The starting design was a 63-residue minibinder of two helices, set against an endonuclease domain-containing protein from Sphingomonadaceae. Every structure and every verdict on binding here was predicted, and none was measured.

Target: MTLPEGLLWQALRQRPNGFKFRRQHPAGIYILDFYCAVVRLAIEVDGSSHDGPDALRHDAARTHWLTAQGVTVLRITAADILRDLPAVVDHIISHSQRLLPLHRSPCRGGMITSGTRQIAHVPPPAH

Starting design: NARLRRLKRRYDYYRRRSDRAFQQLKEADDGDEERIDRLERRLTRLFQIRMDLAVMIDIEEAA

The binder's second helix made most of the contacts. Its F47 lay against target A27, W65, Q69 and V71, while T44, Q48 and R50 formed hydrogen bonds to target W65, Q69 and the P26 backbone, respectively. Further along, binder D52 paired with target R40, D58 with target K20 and R22, and E61 with target R15 and K20. From the first helix, binder R15 rested on target P26, and F22 and L25 on target I29.

Each step made replacements in the parent sequence, the best design up to that point. Replaced residues are always the binder's.

## Step 1: F47 and R50

F47→I and R50→I changed the ring lying against target A27, W65, Q69 and V71 and the arginine bonded to the target P26 backbone. The variant ranked far worse and could not be placed with confidence. Isoleucine offers neither a broad aromatic face nor a side-chain hydrogen-bond donor, so either loss could have been responsible.

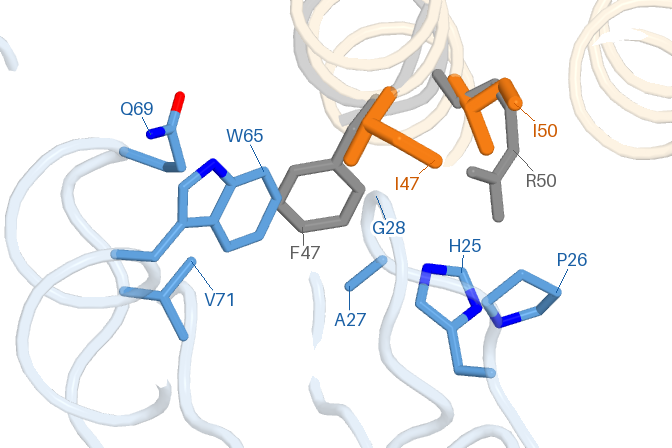
F47→I and R50→I near target P26, A27 and W65, with old side chains in gray, new ones in orange and target residues in blue. Dashes in these pictures mark polar contacts in a single prediction; a bond that most other predictions lack is treated as absent in the text.

## Step 2: M51, A54, I57 and D58

M51→Q, A54→W, I57→D and D58→E came together on the second helix. M51 had grazed target Y35, R40, Q69 and V71, A54 target R22 and A37, and I57 target K20 and R22, where D58 made its salt bridges. By the model, the variant was far less likely to bind. No reliable complex emerged, and the effects of added bulk, polarity and charge could not be separated.

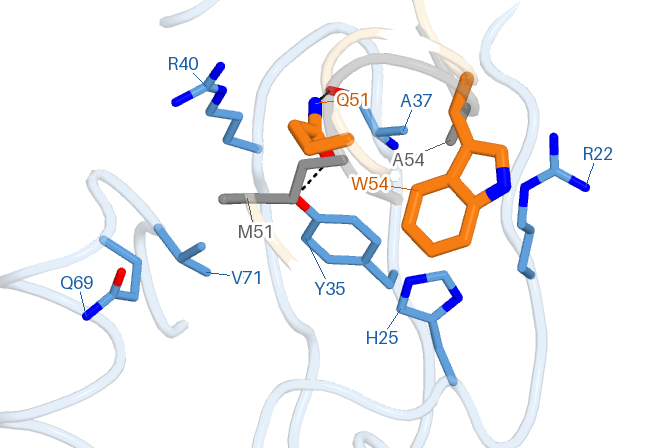
M51→Q and A54→W beside target R22, Y35, A37 and R40.

## Step 3: R6

R6→M removed a charge from a first-helix position with no lasting target contact. The ranking was essentially unchanged, and the parent sequence was retained. Methionine also stayed clear of the target, which probably explains the indifference.

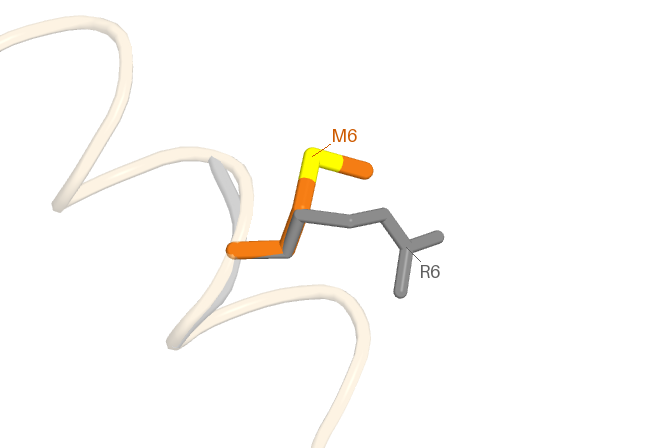
R6→M, with no target residue near enough to be drawn.

## Step 4: M51

M51→L was made alone, at the residue that brushed target Y35, R40, Q69 and V71. It was predicted to weaken binding greatly, leaving no dependable placement. Both side chains are hydrophobic, but leucine branches where methionine is slender and flexible. The light contacts had apparently concealed a strict requirement for shape.

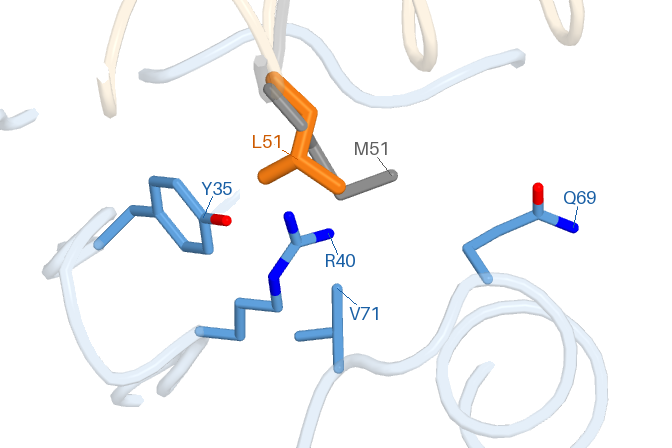
M51→L among target Y35, R40, Q69 and V71.

## Step 5: D58

D58→E lengthened the acid paired with target K20 and R22 by one methylene. The variant ranked far worse, and its position on the target was uncertain. Since the charge was preserved, the salt bridges probably depended on where the carboxylate was held. This replacement and M51→L also showed that step 2 had touched at least two sensitive positions.

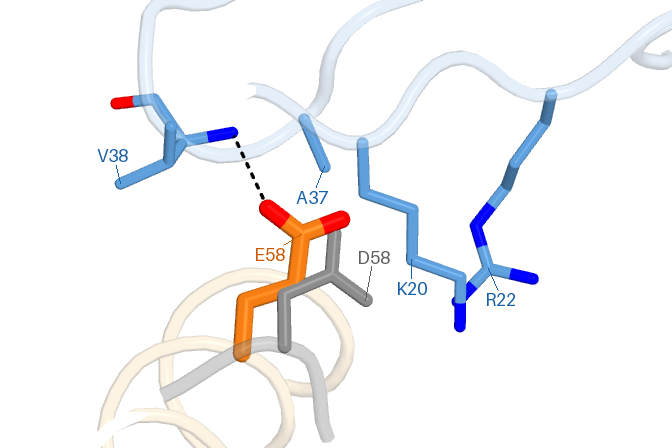
D58→E beside target K20 and R22.

## Step 6: T44, R50, M51 and D52

T44→M, R50→W, M51→L and D52→Y were combined. T44 had been hydrogen-bonded to target W65, R50 to the target P26 backbone, and D52 salt-bridged to target R40, which M51 also grazed. Predicted binding fell sharply, with no convincing complex. M51→L had done as much alone, so the result said little about the other three.

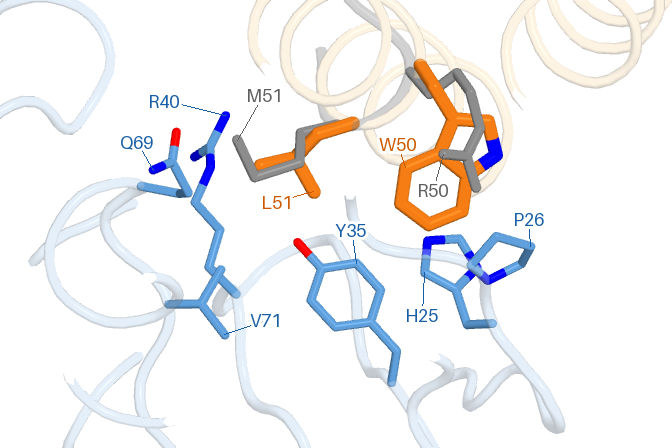
M51→L and R50→W near target P26, Y35, R40 and Q69.

## Step 7: E40, F47, R50 and I57

E40→Q, F47→Y, R50→K and I57→V were all chemically conservative. E40 had skimmed target I29 and I57 target K20 and R22, while F47 lay in the patch around target W65 and R50 bonded to target P26. The variant ranked far worse and found no trustworthy placement. A hydroxyl may have crowded the ring's site, or lysine may have bonded less well than arginine, but neither was tested alone.

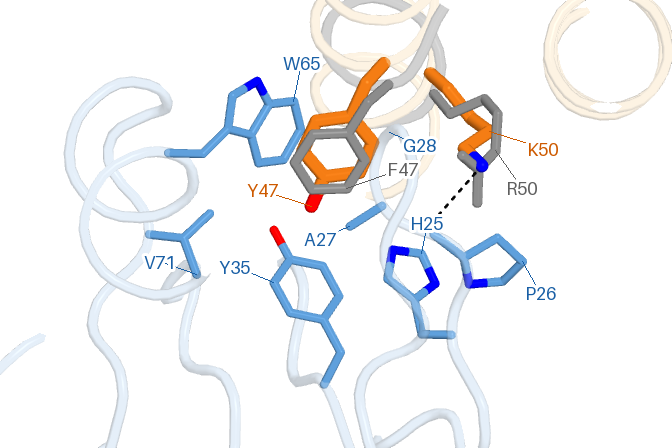
F47→Y and R50→K near target P26, A27, W65 and V71.

## Step 8: Y13 and F22

Y13→F and F22→L altered the first helix, where Y13 had no regular partner and F22 rested on target I29. This variant ranked better and became the parent sequence. The binder settled a little differently, with L22 still against I29 and F13 still free. An aliphatic side chain evidently sufficed beside I29, but the contacts did not explain the gain or show which replacement supplied it.

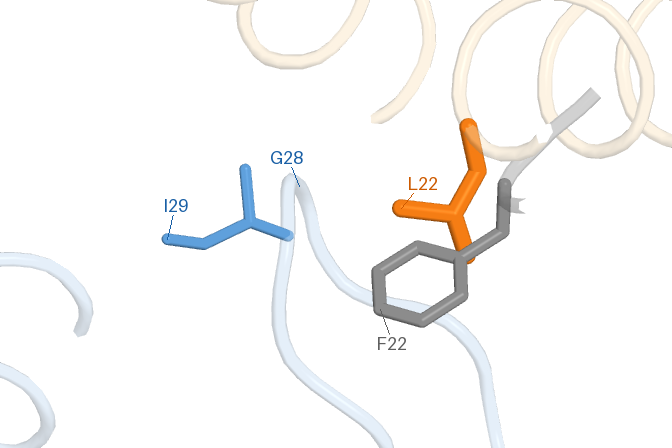
F22→L beside target G28 and I29.

## Step 9: D58

D58→G removed the side chain that leaned on target K20 and paired with both K20 and R22. The model judged binding far less likely and gave no secure placement. Glycine cannot make these salt bridges and also tends to destabilize helices. Taken with D58→E, this suggested a need for both the charge and the short reach of aspartate.

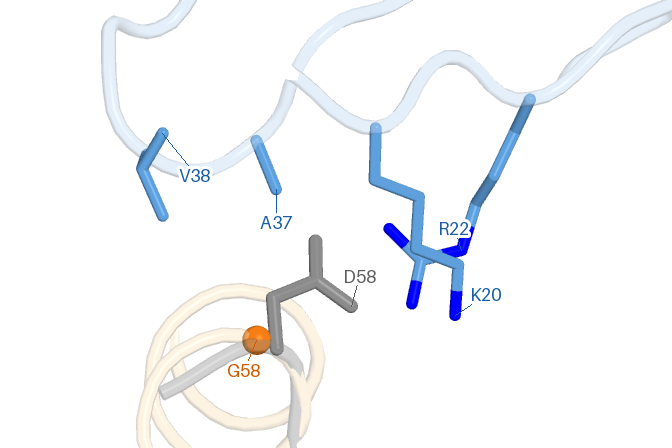
D58→G near target K20 and R22.

## Step 10: M51

M51→Y replaced a methionine that, in the current parent sequence, lay against target Q69. The variant ranked far worse, without a credible bound arrangement. A rigid ring, like branched leucine, probably could not follow the space that methionine occupied.

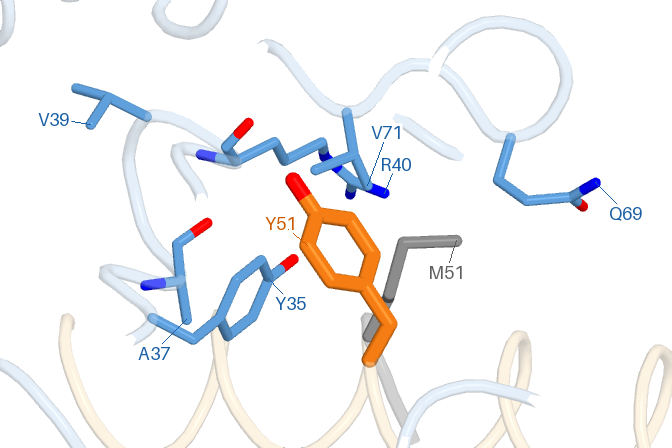
M51→Y among target Y35, R40, Q69 and V71.

## Step 11: R3 and D52

R3→Y changed a residue with no stable target contact, and D52→N neutralized the partner of target R40. Together they were predicted to weaken binding. The binder moved, Y3 remained unengaged, and N52 kept a hydrogen bond to R40. Trading a salt bridge for a neutral bond was the likelier cause, though it was not isolated.

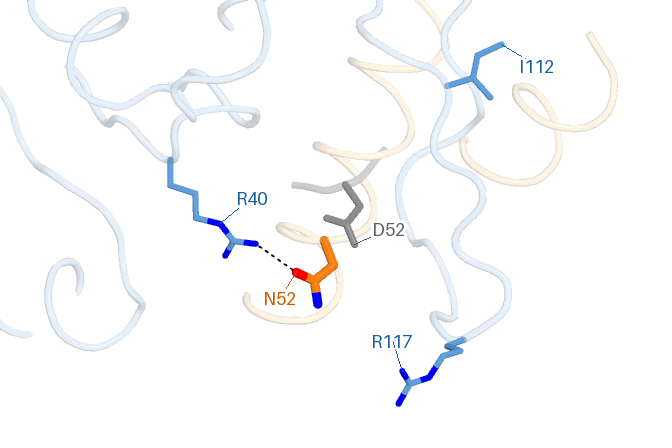
D52→N beside target R40.

## Step 12: L43 and R50

L43→F enlarged a residue resting on target G28, and R50→V removed the donor to the target P26 backbone. The pair ranked far worse, and the model could not settle on a complex. Valine cannot supply that bond and is a poor helix former, although crowding by phenylalanine could also have contributed.

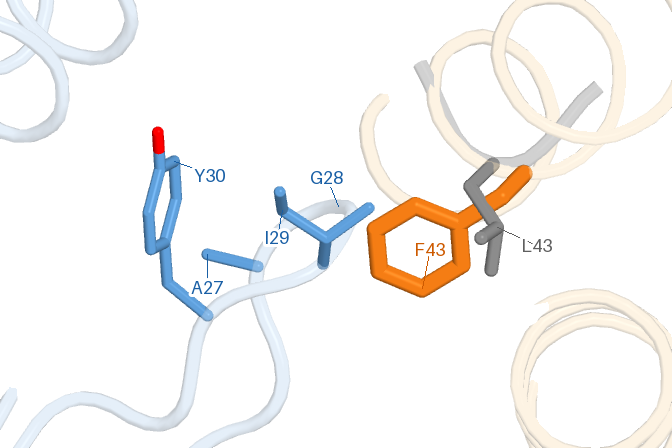
L43→F near target A27, G28, I29 and Y30.

## Step 13: V55

V55→A trimmed a second-helix side chain that sat against target A37. By the model, the variant was more likely to bind, and it became the parent sequence. A55 only brushed target A37, V38 and R40, but the binder repositioned and its M51 gained contact with R40. The smaller residue may have let the helix seat more comfortably, and alanine also favors a helix more than valine does.

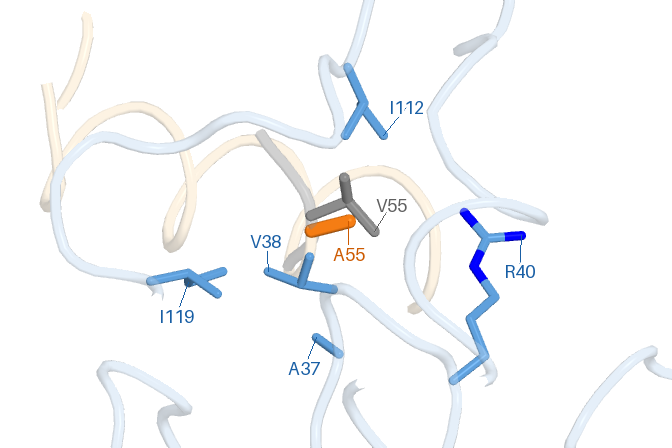
V55→A beside target A37, V38 and R40.

## Step 14: T44, F47, Q48 and A63

T44→I, F47→N, Q48→L and A63→Q were made together. T44 and Q48 had hydrogen-bonded to target W65 and Q69, F47 had lain against both, and terminal A63 had no consistent partner. The variant ranked far worse.

The binder adopted a different seat, with I44 against target G28 and I29, L48 against target W65 and Q69, and Q63 free. N47 met target P26 and bonded to the G28 backbone. Binder Y11 gained a hydrogen bond to target H25, and M51 reached target A27 and Y35. However, binder L22 left target I29, L43 left target G28, and R50 lost its backbone bond. The new contacts apparently could not make up for the aromatic packing and hydrogen bonds given up.

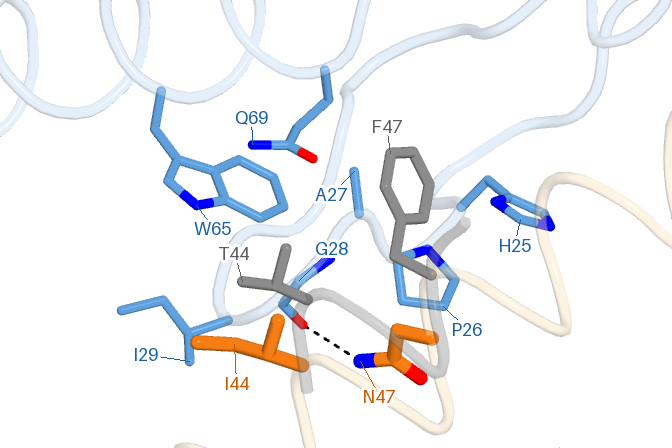
F47→N and T44→I near target P26, G28, I29 and W65.

## Step 15: D52 and A62

D52→Q neutralized the acid paired with target R40, and A62→P altered a residue near the binder's end with no persistent contact. The variant ranked worse. In the altered complex, Q52 only grazed R40, P62 grazed target R15, and binder M51 lost its contact with R40. As with asparagine, the missing charge offered a plausible reason, though proline may also have disturbed the helix end.

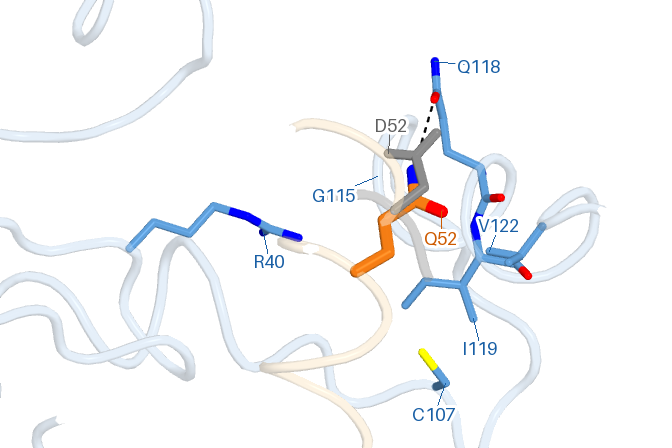
D52→Q near target R40.

## Step 16: R3, R6, E40 and A54

R3→Y, R6→M and E40→L changed residues without steady contacts in the parent sequence, while A54→L enlarged one that skimmed target R22 and A37. The set was predicted to strengthen binding and was carried forward.

L54 now nestled against R22 and A37, L40 brushed target I29, and Y3 and M6 remained free. As the binder readjusted, its R10, F13 and I49 met target P125, A126 and P123, respectively. Binder L43 left target G28, and R50 and D58 lost their packing against target P26 and K20 while keeping their polar bonds. Filling the space at position 54 was a plausible source of the gain, but no variant isolated it.

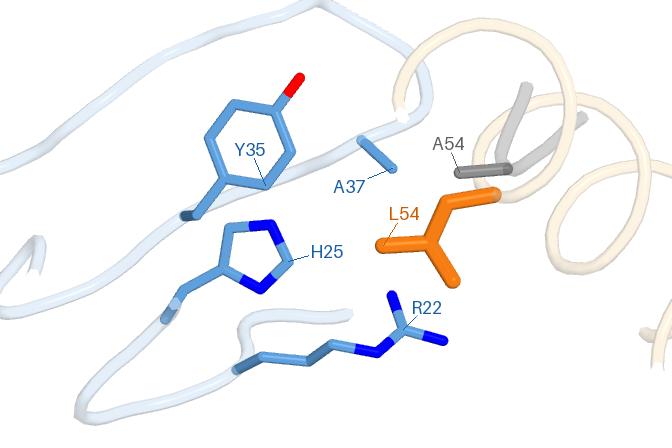
A54→L beside target R22, H25, Y35 and A37.

## The resulting design

The step 16 variant was the best overall, ranking far better than the start with a confidently predicted interface. It carried R3→Y, R6→M, Y13→F, F22→L, E40→L, A54→L and V55→A.

Final design: NAYLRMLKRRYDFYRRRSDRALQQLKEADDGDEERIDRLLRRLTRLFQIRMDLLAMIDIEEAA

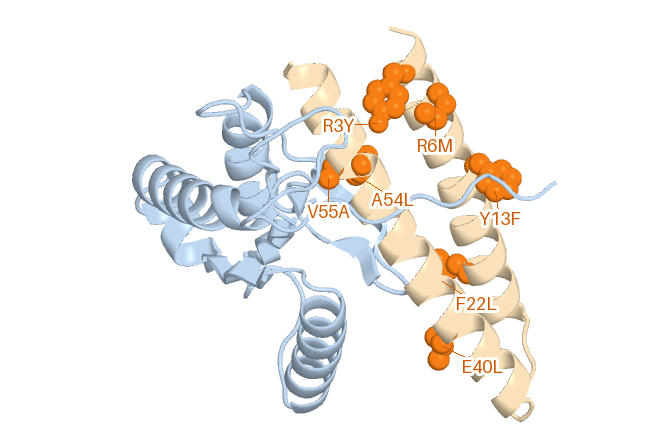
The final complex, with the target in pale blue, the binder in pale orange and side chains that differ from the start as orange spheres.

The predictions favored an interface carried by the binder's second helix. Single replacements gave the clearest guidance: flexible methionine at 51 beside target R40 and Q69, short acidic aspartate at 58 facing target K20 and R22, and alanine over valine at 55. Combined replacements supported, less directly, phenylalanine at 47 against target A27, W65 and V71, arginine at 50 for the target P26 backbone, and aspartate at 52 for target R40. The best design also kept hydrogen bonds from T44 and Q48 to target W65 and Q69, and placed leucines at 22 and 54 against target I29 and A37. Its contacts with the target's proline-rich tail, V122 to A126, were never tested separately.

The model disfavored leucine or tyrosine at 51, a longer or absent acid at 58, and combinations that neutralized D52 or replaced F47 or R50. At this site, predicted binding depended on shape and reach as well as chemical class, so even conservative replacements could be costly.